The binder covers a mixed surface on the bacterial ribosomal silencing factor RsfS: a largely hydrophobic stretch of strands and short helices, bordered by loops bearing charged residues. The starting design is a 78-residue minibinder with two helices at the interface. All structures and binding effects here are model predictions, and experiments might show something different.

Target sequence: MTIEPEAVAEALAAAALSLNATDVVILDMRELVDYTDLFVLCTARNRRHVQAMADEIRQIGKRELDLPCAGIEGLPAARWVLVDFESVVVHIFDAPLRAFYNLDGLWADAPRLEIPQVEGSAEDKDERFPEPFGA

Starting binder: SAEELKEYFYDFLAYAYIILKRQLKFIRKAINNGDSEERIERLLRQFEKTAERFNEKAEILAEIIEEAEEEEEEEEED

This is the structural model for those sequences.
Amino acid sequence: MTIEPEAVAEALAAAALSLNATDVVILDMRELVDYTDLFVLCTARNRRHVQAMADEIRQIGKRELDLPCAGIEGLPAARWVLVDFESVVVHIFDAPLRAFYNLDGLWADAPRLEIPQVEGSAEDKDERFPEPFGA
Amino acid sequence: SAEELKEYFYDFLAYAYIILKRQLKFIRKAINNGDSEERIERLLRQFEKTAERFNEKAEILAEIIEEAEEEEEEEEED
């Protein structure tokens, strides 16, 4: 069963938001590399949150998207984790790593896609009170 | 602390390695499938660009760590 990469990335980004991830972005990698279509980057509060997100995102991919995970990298340390769905790769970072790496420069030439809001979630309020990165 | 930043730097190197390893695996499959020389060259250029991105970021992170080490060494000598 085949689903569009954009729809996969949007669903996985929404899942990350529903799991209380921050700094969630979708990067279009198609003009940069051939081996994947899109990256989803997100930030977890701590290592346990990284691990919990990785486990739940893998299950959501299988349950809701009929898309089994091709692999997971970065466990058990869980400082960063990649959940690989081939056409879409989810990157989950512990908050200190995301801040230190400043990934905007690393993938600056990848276009960003908009992330749909998760309906019916109590966490939707977080978008109404954004605390964007400084300045 | 500089010590924590060094740990994050080694985690970055591991992250970079995994990304490059996946690109390399893709290139090996293309070679084994008999893909055109033109396509293989394009994939190699993509790999080189990815490696350059990681190297440039690594240089920035290393500089931040060196500055943190110098600051901490001055404090310890007091």

Each round makes substitutions in the baseline, the best binder so far.

## Round 1: Position 18

What does Ile18Ala do in the binder's first helix?

Prediction: Binding improves, and Ala18 enters the baseline. Like isoleucine, alanine touches target Glu73 and Trp80. The smaller side chain may let the helix settle closer, since binder Lys21 gains a salt bridge to Glu73, Ile19 reaches target Leu82, and Arg22 hydrogen-bonds to the target backbone at Tyr35.

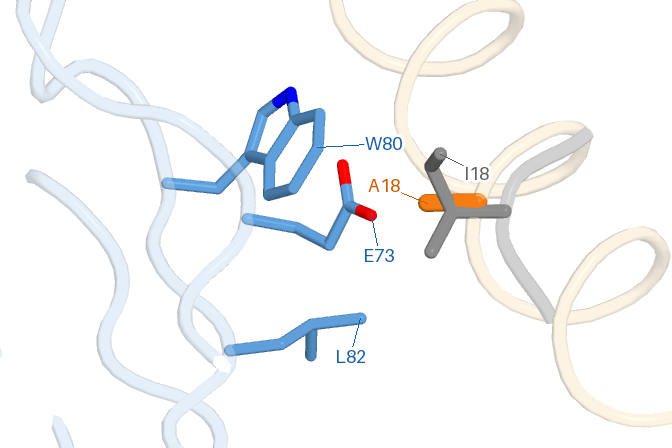
Ile18Ala beside target Glu73, Trp80 and Leu82, with the old side chain gray, the new one orange and target residues blue. In every panel, a dashed line is a polar contact in that particular model; only those that persist from model to model count as bonds in the text.

## Round 2: Position 57

How does Lys57Asp fare in the second helix?

Prediction: It is very harmful, leaving no reliable binding pose. Lysine hydrogen-bonds to the backbone of target Tyr101 and Asn102 and rests against Leu106. Aspartate is probably too short, and cannot donate hydrogen bonds to backbone carbonyls.

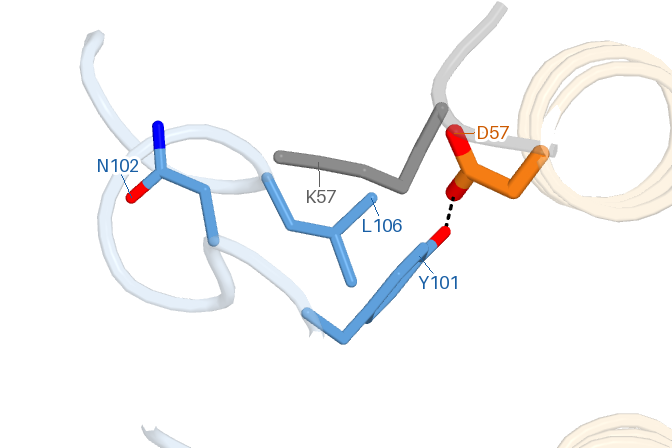
Lys57Asp with target Tyr101, Asn102 and Leu106.

## Round 3: Position 12

What follows from Phe12Trp in the first helix?

Prediction: The modelled interaction gets much weaker. Tryptophan keeps phenylalanine's contacts with target Tyr101 and adds Leu106, but binder Lys57 loses hold of Leu106 and Asn102. The larger ring may crowd out its neighbor.

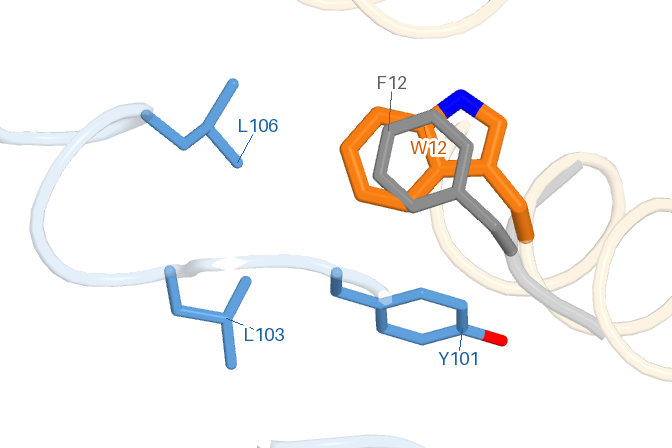
Phe12Trp with target Tyr101, Leu103 and Leu106.

## Round 4: Position 5

What about Leu5Ala, near the binder's N-terminus?

Prediction: It impairs binding. Alanine still touches target Phe100, but binder Ile65 loses that ring and Lys57 loses target Leu106. A shorter side chain probably loosens this end of the interface.

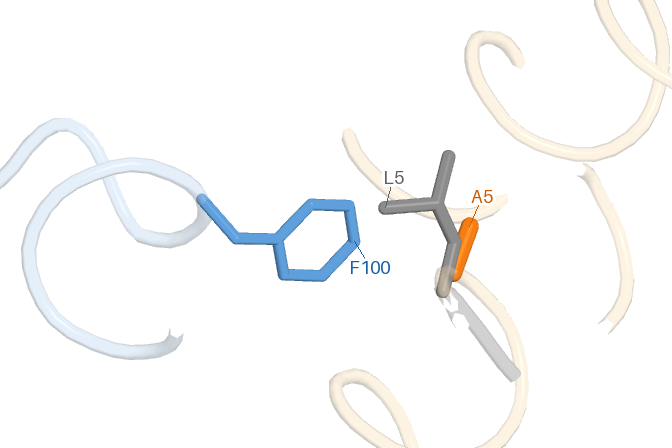
Leu5Ala with target Phe100.

## Round 5: Position 26

How does the first helix take Phe26Met?

Prediction: Binding is badly impaired, and no dependable pose emerges. Phenylalanine lies against target Asp34 and Tyr35, a loop that may need a flat, rigid ring more than a flexible chain.

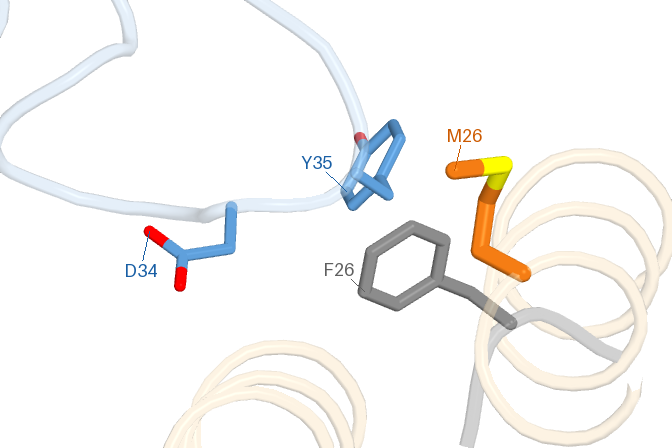
Phe26Met with target Asp34 and Tyr35.

## Round 6: Position 43

Does Leu43Ile matter in the second helix?

Prediction: It is harmful. Either isomer touches target Asp34, so the contacts offer no explanation. Isoleucine's branch near the backbone may suit the helix less well.

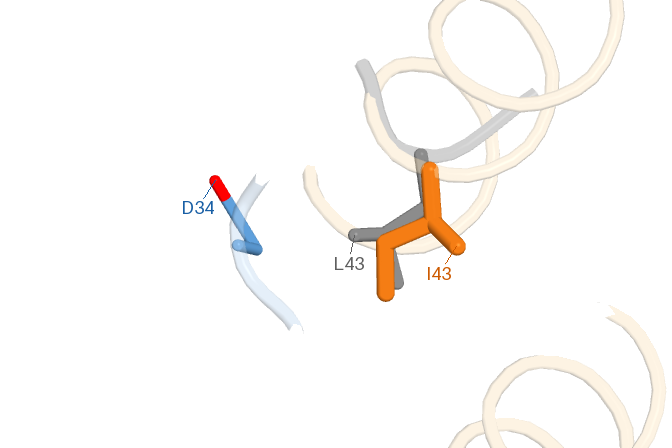
Leu43Ile with target Asp34.

## Round 7: Position 18

What is the effect of Ala18His?

Prediction: The modelled interaction weakens sharply, with no trustworthy pose. Alanine sits against target Glu73 and Trp80. Together with round 1, this suggests there is little room here for bulk.

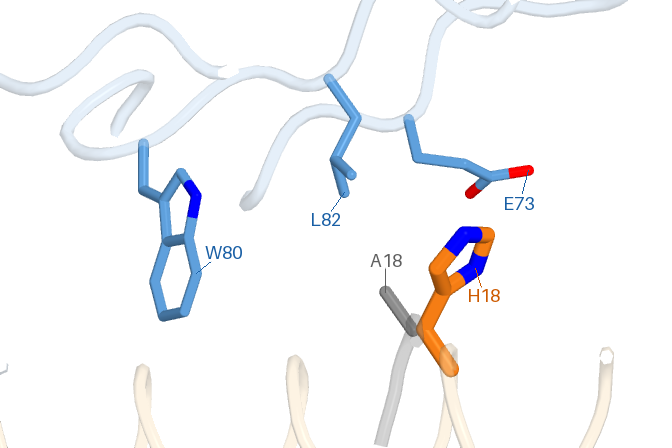
Ala18His with target Glu73, Trp80 and Leu82.

## Round 8: Positions 14 and 54

How does Ala14Ser/Phe54Trp perform, with a substitution in each helix?

Prediction: The pair is very harmful, and its placement on the target is uncertain. In the baseline, Ala14 touches target Trp80, while Phe54 meets target Leu106 and Trp107. Added polarity at the former or bulk at the latter could be responsible.

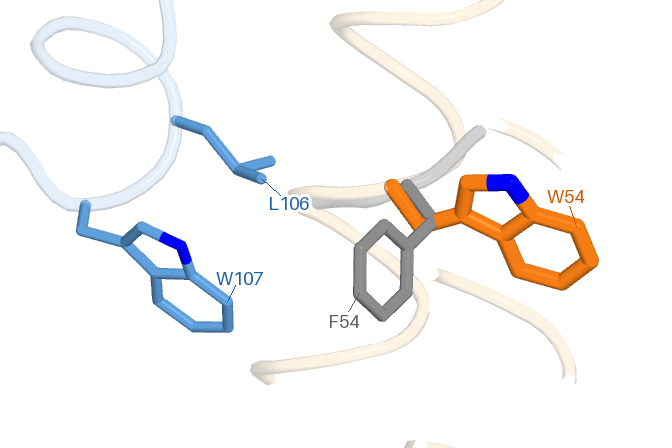
Phe54Trp with target Leu106 and Trp107, the variant laid onto the earlier design's pose.

## Round 9: Positions 39 and 57

What comes of Arg39Tyr/Lys57Gln in the second helix?

Prediction: The pair is helpful and joins the baseline. Tyr39 replaces arginine's salt bridge to target Asp34 with a hydrogen bond. Gln57 keeps lysine's contacts with target Leu106 and the Tyr101 backbone but drops Asn102; unlike aspartate, it has reach and a hydrogen-bond donor. Binder Tyr15 also gains a hydrogen bond to target Trp107. Neither substitution can be credited alone.

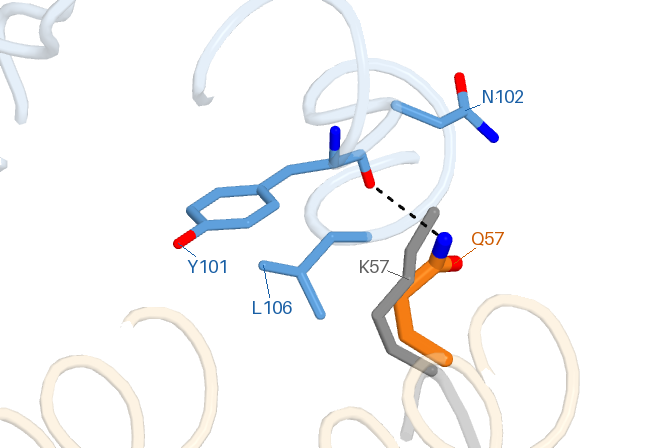
Lys57Gln with target Tyr101, Asn102 and Leu106.

## Round 10: Position 11

What happens with Asp11Phe in the first helix?

Prediction: The modelled interaction gets stronger, and Phe11 is carried forward. Aspartate's salt bridge to target Arg79 and contact with Leu97 disappear, while the backbone hydrogen bond to Trp80 stays. The ring lies against target Ala77 and Arg79, and binder Tyr15 reaches target Leu103. Covering this loop may be worth more than the charge pair.

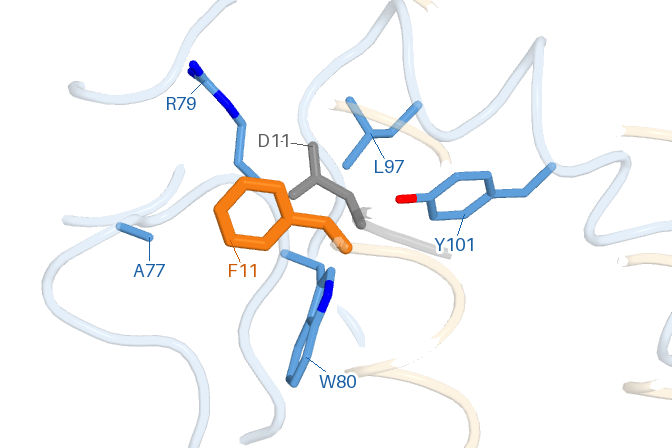
Asp11Phe with target Ala77, Arg79, Trp80, Leu97 and Tyr101.

## Round 11: Position 53

How does Arg53Tyr affect the second helix's contribution?

Prediction: Binding is impaired. Arginine lies along target Leu106 and Trp107, hydrogen-bonds to the Leu106 backbone and forms a salt bridge with Asp109. Tyrosine manages only a hydrogen bond to Asp109, suggesting that arginine's length and charge both count.

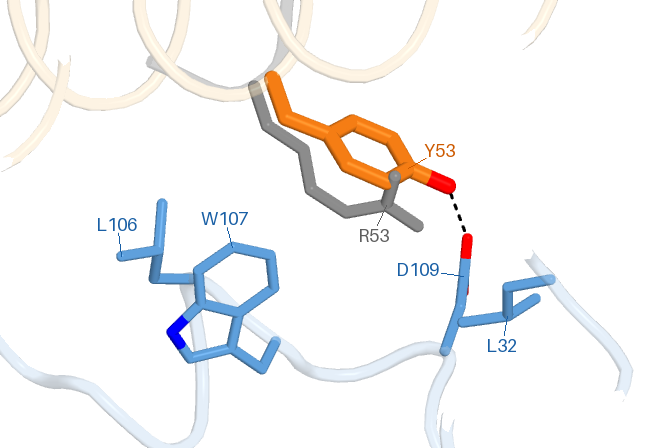
Arg53Tyr with target Leu32, Leu106, Trp107 and Asp109.

## Round 12: Positions 15 and 39

What does removing hydroxyls through Tyr15Phe/Tyr39Phe do?

Prediction: It is strongly harmful. Phe15 stays among the target's aromatic residues but loses tyrosine's hydrogen bonds to His91 and Trp107, along with contacts to Leu82 and Leu103. Phe39 touches target Asp34 without hydrogen-bonding. The missing hydroxyls probably explain the drop, though their shares cannot be separated.

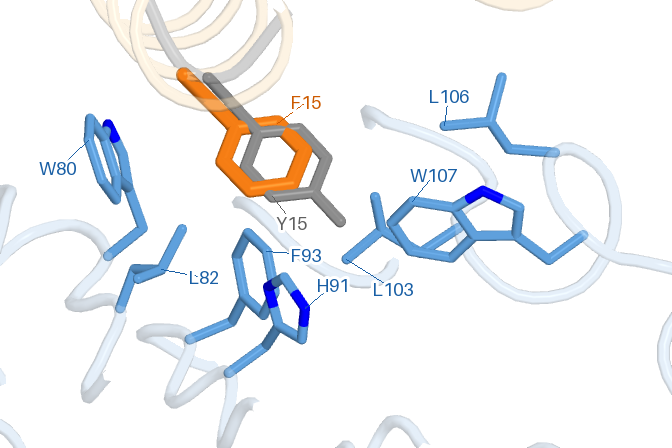
Tyr15Phe with target Trp80, Leu82, His91, Phe93, Leu103, Leu106 and Trp107.

## Round 13: Position 23

What is the result of Gln23Val in the first helix?

Prediction: It is harmless but brings no gain, so Gln23 stays. Valine keeps glutamine's contact with target Tyr35 and loses Val33. Gains and losses elsewhere appear to cancel.

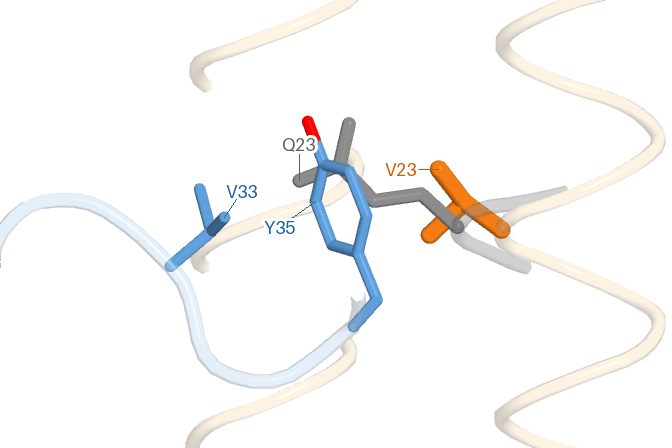
Gln23Val with target Val33 and Tyr35.

## Round 14: Position 43

How does Leu43Lys play out next to target Asp34?

Prediction: The modelled interaction gets weaker. Despite its opposite charge, lysine only grazes Asp34, which leucine rests against. Binder Tyr39 and Gln46 also lose hydrogen bonds to that residue, so leucine may help hold the arrangement together.

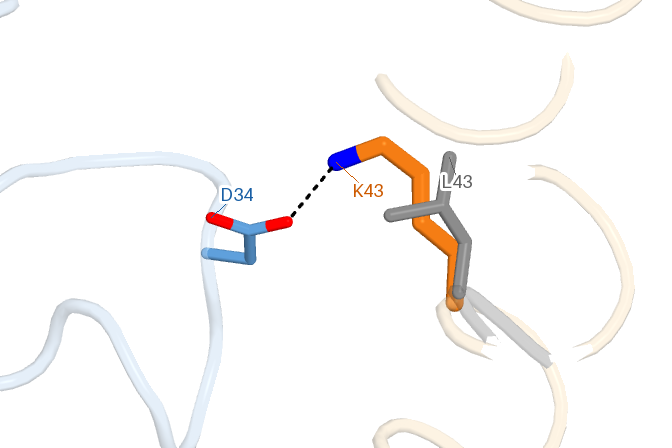
Leu43Lys with target Asp34.

## Round 15: Position 19

What does Ile19Phe bring to the first helix?

Prediction: It impairs binding. Phenylalanine presses against target Tyr35, Phe39, His91 and Trp107, which isoleucine merely brushes, but binder Ala18 loses target Trp80. The ring may wedge the helix outward despite its added contacts.

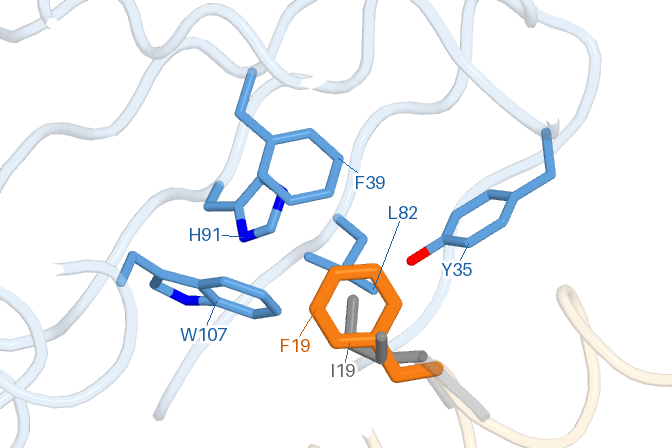
Ile19Phe with target Tyr35, Phe39, Leu82, His91 and Trp107.

## Round 16: Position 5

How does Leu5Arg compare with the baseline?

Prediction: Binding is essentially unchanged, and Leu5 is retained. Arginine touches target Phe100 as leucine does. Its long hydrocarbon stem probably supplies the coverage that alanine lacks.

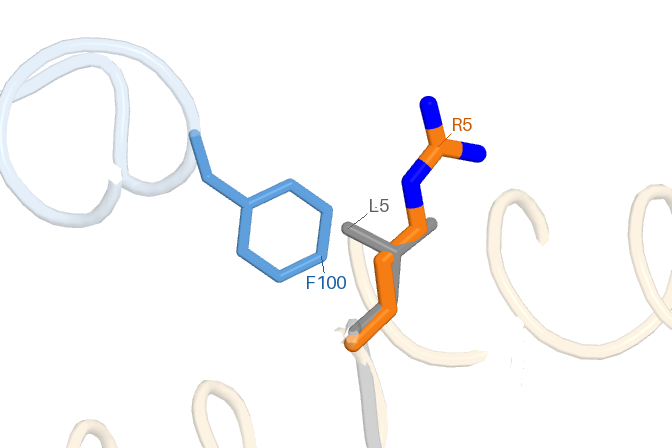
Leu5Arg with target Phe100.

## Round 17: Position 53

Where does Arg53Phe leave the design?

Prediction: It is harmful. Phenylalanine hardly reaches target Leu106 or Asp109, and arginine's salt bridge, backbone hydrogen bond and Trp107 contact are gone. As with tyrosine, a ring seems a poor replacement for a long, positive side chain.

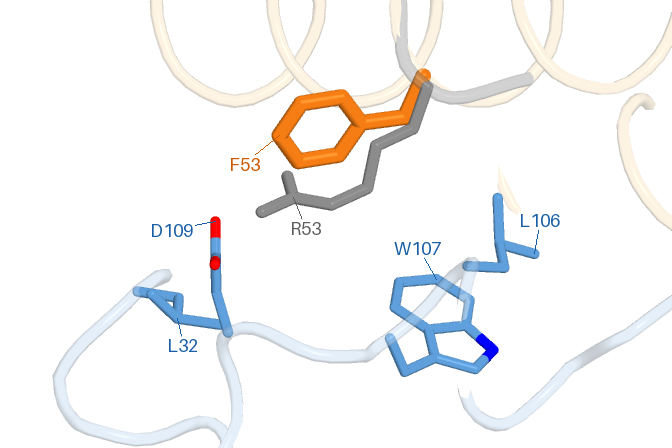
Arg53Phe with target Leu32, Leu106, Trp107 and Asp109.

## What the target asks of a binder

The best design is the baseline from round 10, carrying Asp11Phe/Ile18Ala/Arg39Tyr/Lys57Gln. Its interface is modelled with confidence, and it is predicted to bind far better than the starting design.

Final binder: SAEELKEYFYFFLAYAYAILKRQLKFIRKAINNGDSEEYIERLLRQFEKTAERFNEQAEILAEIIEEAEEEEEEEEED

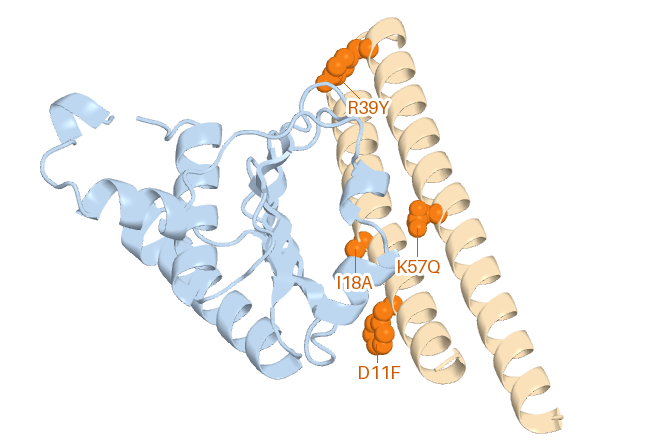
The final complex, with the target pale blue, the binder pale orange and side chains that differ from the start as orange spheres.

On the binder's first helix, the predictions favor Tyr15 hydrogen-bonding to target His91 and Trp107, a small residue at 18 against target Trp80, and phenylalanines at 11, 12 and 26, facing target Arg79, Tyr101 and Tyr35 respectively. Position 5 needs enough length to cover target Phe100, while 23 accepts glutamine or valine.

On the second helix, they favor Leu43 beside target Asp34, arginine at 53 for target Asp109, and a long hydrogen-bond donor at 57 for the target's Tyr101 backbone. Support for Tyr15, Tyr39, Phe54 and Gln57 comes from paired substitutions, so their individual roles are less certain.

The predictions argue against extra bulk at binder positions 12, 18 and 19, alanine at 5, methionine at 26, isoleucine or lysine at 43, aromatic rings at 53, aspartate at 57, and removing the hydroxyls at 15 and 39 together.